User: How does this starting minibinder sit on its target, the invasion protein IalB from Paracoccaceae?

Target: MKAEAKREGAKRIGARLAAAALALAAAAAAPAQATAQQSTNRVEAFRDWSVFTADAGGPVCWIVTQPQSSVATRSGKPVQVQRGDIYLTVAVRPRQGVNSEIAMVAGYPFRDGSTVKAEVGSRSFELFTEGENAWTYPNDDGEIINAMKAGAAIVMTGVSSRGTTTIDRFSLLGFTDALTSAQTRCK

Starting binder: DDEEMARLLAGFPSFREFFAALREELEAHPGDPEVEARVRAKRRGALRFMLLADPDSDSDSRYDA

Computed backbone of the complex, before any changes:
Amino acid sequence: MKAEAKREGAKRIGARLAAAALALAAAAAAPAQATAQQSTNRVEAFRDWSVFTADAGGPVCWIVTQPQSSVATRSGKPVQVQRGDIYLTVAVRPRQGVNSEIAMVAGYPFRDGSTVKAEVGSRSFELFTEGENAWTYPNDDGEIINAMKAGAAIVMTGVSSRGTTTIDRFSLLGFTDALTSAQTRCK
Amino acid sequence: DDEEMARLLAGFPSFREFFAALREELEAHPGDPEVEARVRAKRRGALRFMLLADPDSDSDSRYDA
């Protein structure tokens, strides 16, 4: 039920009960809403990474993982915090020349003007922030992707608008295979 | 609406440029609550399109991180 969406994360999946039972049963394999789900689909998984496809003025694909672990500190002390969903993504639009667009969704608003530190093995990179998202600078994409293909994990350190520091560890198991699948599917 | 979001996203070369445009709109209208609400709705719509936001999640949720 979606009627109370703003309170305590209430689920507002409205019951869409159509009266035309039998035609609806045939259309229920694809009620108009379910057809919209088919334009954006999770199509594969490789270890810890999932592959998604969609059309947005042409094919677009992206791969996604969630952190294996997350910790937070405030004023140097560990804290327990509530966050939205946390993702690390790489998007590709090969037909538009987008070969690897790396983003993080942090599940909180970043401190304005802050950057996220990404660490893969001995390599370190900075991502710029906007709202709840962090993005690689485009000139870094090739180097970051190569480091991720060679690494086992990537660690993202960011700071919230409230001054909380978070450290999120993402598995890179399956990363290369997932990225290759995305690049092939959206070629 | 996913079709409307797909059309909006099609007007940009990448997701990164779409979100950069939202940031520029906020910076051009500091403190304007109508602009803030519009930008928040578009950001959330893009994340939903990418299947990175629960359709039932509230963008005004009080995350305490």

Model: The binder's second helix sets Phe15 against the target's Val60, Trp62 and Ala91, while its Arg16 forms salt bridges with the target's Glu101 and Asp141. Binder residues 49 to 52 lie on strands around the target's Phe52 and Trp62, and the tail reaches the loop around the target's Gln82. Every structure and binding outcome here is computed, not measured.

User: The first round mutates the binder's Leu51 to arginine. What does Leu51Arg do?

Model: It gives a large predicted gain. In the loop after the third helix, leucine touches the target's Thr40 and Phe52, whereas arginine keeps only Phe52, so the contacts don't explain the improvement. This design becomes the reference, the best so far, on which new mutations are made.

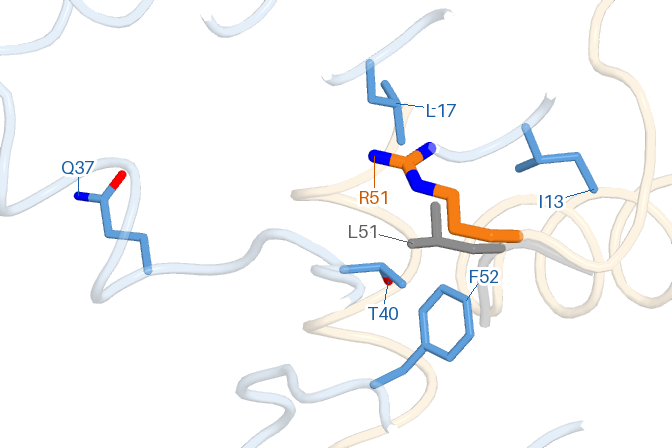
Leu51Arg near the target's Thr40 and Phe52, with the old side chain gray, the new one orange and target residues blue. These views use one predicted model apiece and draw its polar contacts as dashes; the text counts only contacts that most of the models share.

User: What about Phe12Tyr with Leu52Trp?

Model: The pair is expected to reduce affinity sharply. Tyr12 keeps the backbone hydrogen bond to the target's Arg93, but Trp52 trades leucine's contacts with the target's Val64, Tyr87 and Thr89 for Phe52, and the binder shifts. Tryptophan may be too bulky, though neither mutation is isolated.

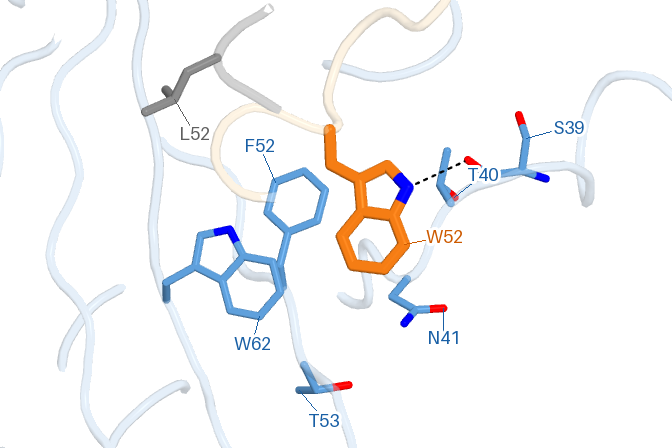
Leu52Trp near the target's Phe52 and Trp62, with the old binder overlaid on the new pose.

User: And Met50Leu, in the third helix?

Model: That brings a large predicted loss. Like methionine, leucine lies against the target's Trp62 and hydrogen-bonds to it through the backbone, but the binder's Arg16 loses its salt bridge to the target's Glu101. Perhaps a branched side chain fits less well than flexible methionine.

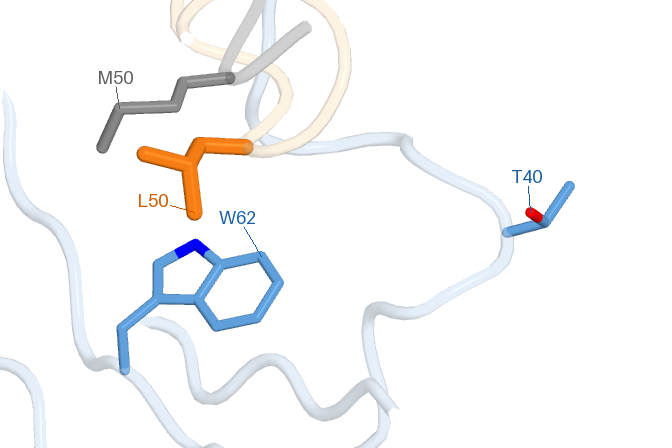
Met50Leu beside the target's Thr40 and Trp62.

User: How does Met50Phe fare alongside Asp60Tyr?

Model: Together they are predicted to destabilize the complex greatly, leaving no reliable pose. Replacing the binder's Asp60 removes a negative charge near the target's Glu132, which should ease repulsion. That makes a rigid ring beside the target's Trp62 a suspect, though either mutation could be responsible.

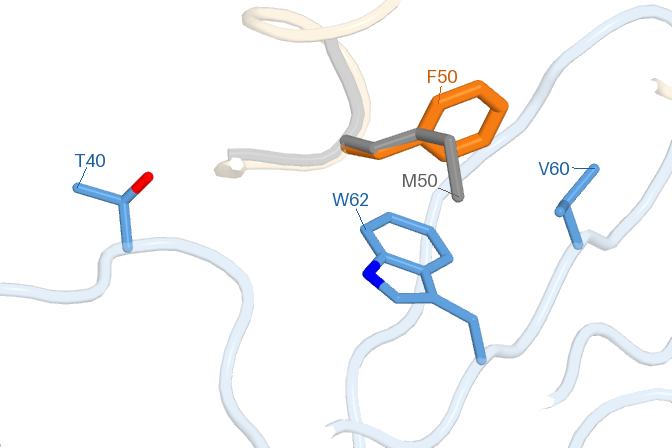
Met50Phe with the target's Thr40, Val60 and Trp62.

User: What happens with Tyr63Thr in the tail?

Model: A predicted loss follows. Tyrosine rests on the target's Arg83 and Gly84, while threonine touches Tyr108 and hydrogen-bonds to the backbone of Gln82. The new bond apparently cannot replace the ring's broad surface.

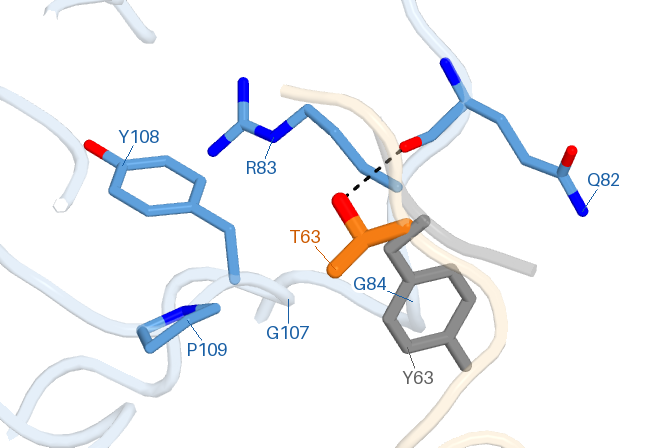
Tyr63Thr among the target's Gln82, Arg83, Gly84 and Tyr108.

User: Suppose Tyr63His is combined with Phe12Trp.

Model: Expected affinity falls steeply. Trp12 retains the backbone bond to the target's Arg93, while His63 leaves the target's Arg83 and Gly84 for Tyr108 and Pro109. Some contacts appear elsewhere, but the binder's Arg16 loses its salt bridge to Glu101. The two mutations' effects can't be separated.

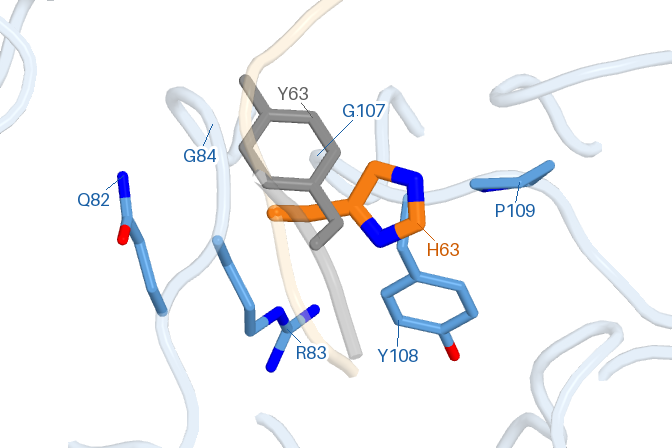
Tyr63His with the target's Arg83, Gly84, Tyr108 and Pro109.

User: What does reversing a charge with Arg16Glu do?

Model: It is predicted to destabilize the complex severely, and no dependable pose emerges. Arginine pairs with the target's Glu101 and Asp141, hydrogen-bonds to Thr136 and lies against Phe128, Trp135 and Pro138. Glutamate would probably be repelled by this acidic patch.

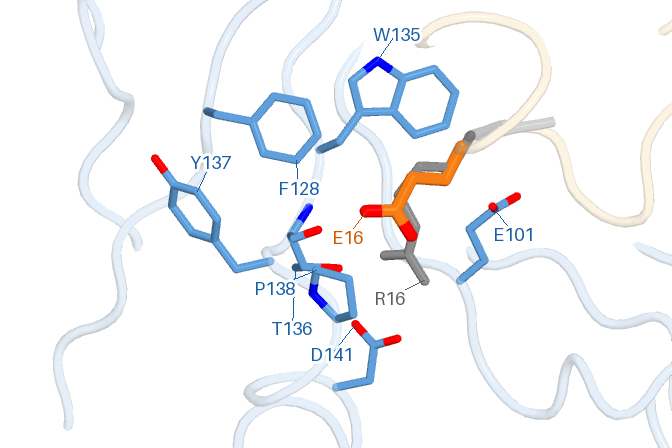
Arg16Glu overlaid on the earlier pose, near the target's Glu101, Trp135 and Asp141.

User: How about Ser14His plus Ala65Gly?

Model: The result is a large predicted loss, with the binder's placement uncertain. Ser14, just before the second helix, hydrogen-bonds to the target's Glu101, and the terminal Ala65 touches the target's Val81 and Tyr108. Histidine might crowd the first site, or glycine might leave the second underfilled.

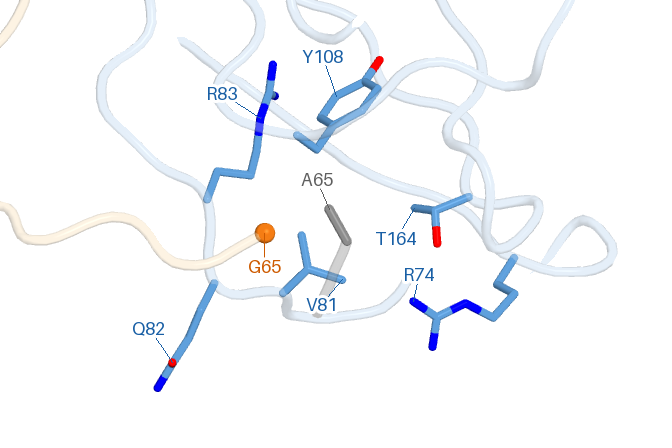
Ala65Gly overlaid on the earlier pose, near the target's Val81 and Tyr108.

User: And Phe19Leu with Arg62Lys?

Model: These are expected to reduce affinity greatly, and they yield no trustworthy pose. The binder's Phe19, in the second helix, meets the target's Trp135, whereas Arg62 only grazes the target's Gln82. Losing the aromatic pairing seems the likelier cause, but that is an inference.

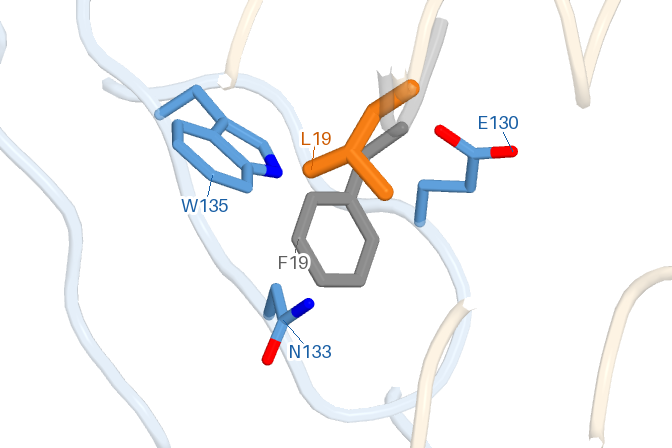
Phe19Leu beside the target's Glu130, Asn133 and Trp135.

User: What comes of Leu9Pro in the first helix?

Model: Predicted binding weakens drastically, with no credible pose. Leucine only brushes the target's Ala56 and Arg93, so lost contact explains little. Proline lacks the backbone hydrogen that a helix uses, and may distort the binder itself.

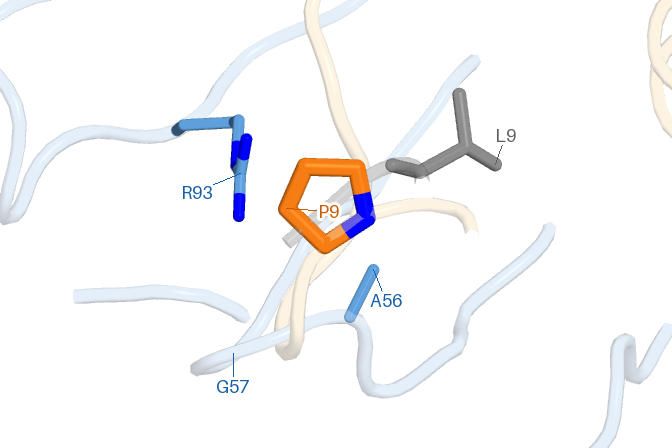
Leu9Pro overlaid on the earlier pose, near the target's Ala56 and Arg93.

User: Does Arg23Lys make a difference?

Model: Predicted affinity is essentially unchanged. Both side chains extend from the second helix to the target's Glu130, and both are long and positive, which may make them interchangeable here. The reference keeps arginine.

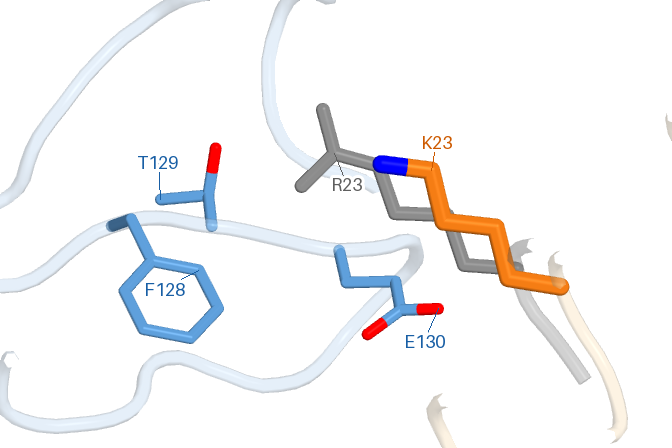
Arg23Lys near the target's Phe128 and Glu130.

User: What about Pro13Arg together with Phe19Tyr?

Model: They are predicted to stabilize the complex. The binder's loop residue Pro13 scarcely reaches the target, but Arg13 touches the target's Val98, hydrogen-bonds to the backbones of Gln96 and Gly97, and bonds to Arg93 through its own backbone. Tyr19 preserves the contact with the target's Trp135. The new bonds are a plausible cause, though neither mutation is tested alone. Both join Arg51 in the reference.

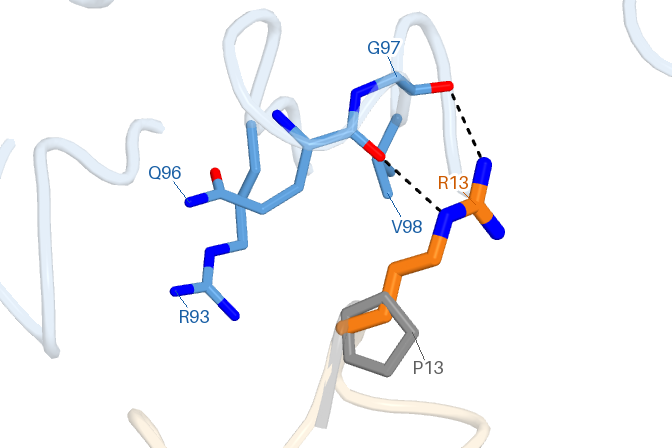
Pro13Arg with the target's Arg93, Gln96, Gly97 and Val98.

User: How does Ala65Leu fare?

Model: It is expected to enhance affinity, and the reference adopts it. Leucine keeps alanine's contacts with the target's Val81, Arg83 and Tyr108, and adds packing against Ser160 and Thr164, although the backbone bonds to Gln82 and Ser160 disappear. The binder's Tyr63 moves onto the target's Tyr108 and Pro109. The larger nonpolar side chain probably fills this site better.

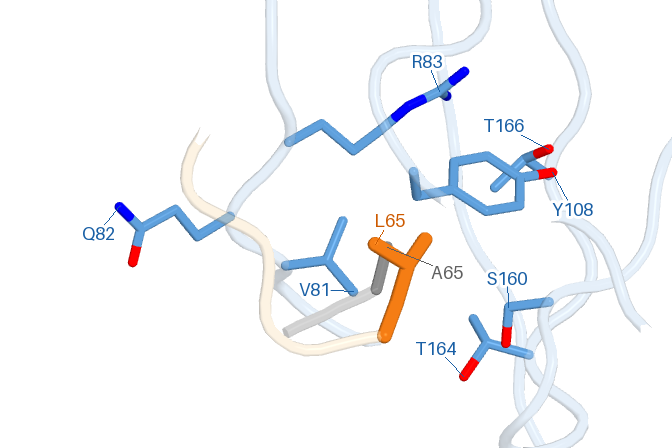
Ala65Leu among the target's Val81, Arg83, Tyr108, Ser160 and Thr164.

User: What follows from Arg16Tyr and Arg23Asn?

Model: A large predicted loss, without a reliable pose. Tyrosine cannot reproduce Arg16's salt bridge to the target's Glu101, and asparagine may be too short to reach the target's Glu130. Lost positive charge at position 16 would fit the Arg16Glu result, though both mutations may contribute.

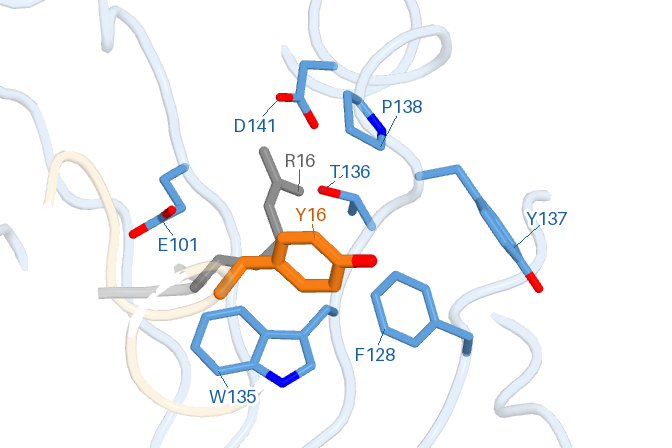
Arg16Tyr overlaid on the earlier pose, near the target's Glu101, Trp135 and Asp141.

User: And Met50Glu?

Model: Glutamate is predicted to destabilize the complex substantially. It abandons the target's Trp62 and hydrogen-bonds to Asn133. The pose shifts, and the binder's Phe12 loses its backbone bond to the target's Arg93. Taken with the leucine and phenylalanine variants, this suggests the site prefers a side chain that is both nonpolar and unbranched.

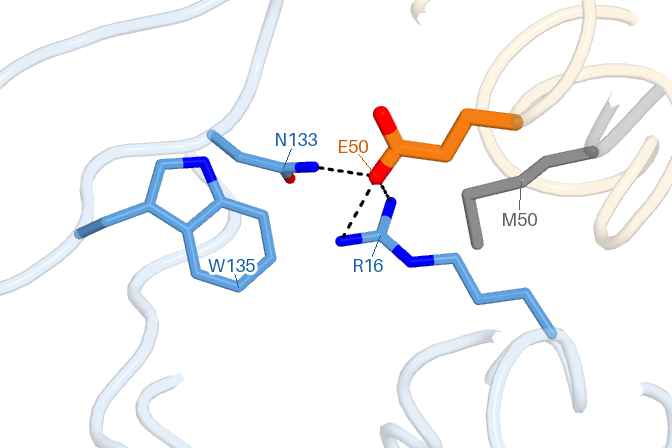
Met50Glu near the target's Asn133 and Trp135, with the old binder overlaid on the new pose.

User: What does Leu52Ile do?

Model: It is expected to reduce affinity. Isoleucine keeps the contacts with the target's Val64 and Tyr87 and adds a backbone hydrogen bond to Tyr87, while the binder's Arg43 gains a salt bridge to the target's Glu132. These contacts don't account for the loss, though branching nearer the backbone might strain the loop.

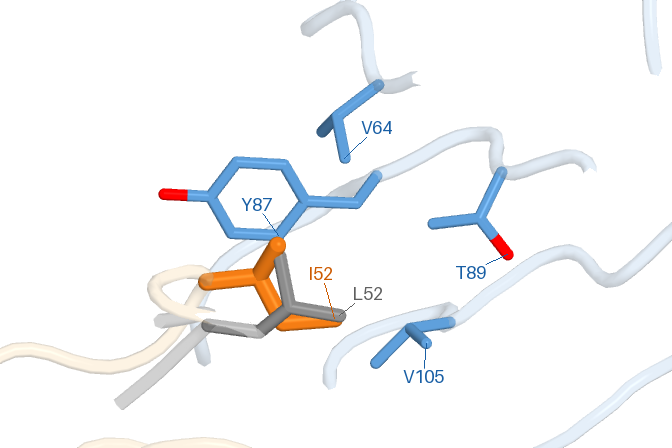
Leu52Ile with the target's Val64, Tyr87, Thr89 and Val105.

User: Which design is best overall, and what does this target want?

Model: The best carries Pro13Arg, Phe19Tyr, Leu51Arg and Ala65Leu, with a confidently modelled interface and a large predicted gain over the start.

Final binder: DDEEMARLLAGFRSFREFYAALREELEAHPGDPEVEARVRAKRRGALRFMRLADPDSDSDSRYDL

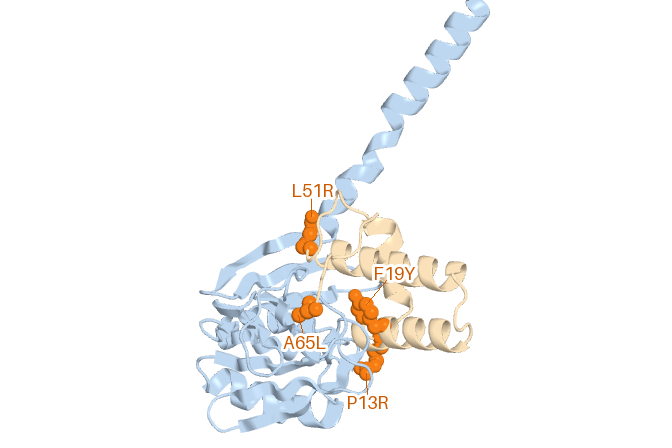
The final complex, with the target pale blue, the binder pale orange and side chains that differ from the start as orange spheres.

The predictions favor a binder with Arg16 against the target's Glu101 and Trp135, an aromatic residue at 19 beside that tryptophan, and arginine or lysine at 23 near Glu130. The binder's Ser14 and Phe15 also bond to Glu101, though neither is varied alone. Arg13, introduced together with Tyr19, reaches the backbone of the target's Gln96.

Along the target's strands, they favor flexible Met50 on Trp62, Leu52 against Val64 and Tyr87, and Arg51, which in the final model hydrogen-bonds to the backbones of Gln37 and Thr40. In the binder's tail, they favor tyrosine at 63 and a sizeable nonpolar residue at 65, both against the target's Tyr108.

They argue against removing the positive charge at binder position 16, putting proline at 9, shrinking Tyr63, or replacing Met50 or Leu52, even with similar residues. Extra contacts alone do not ensure a predicted gain.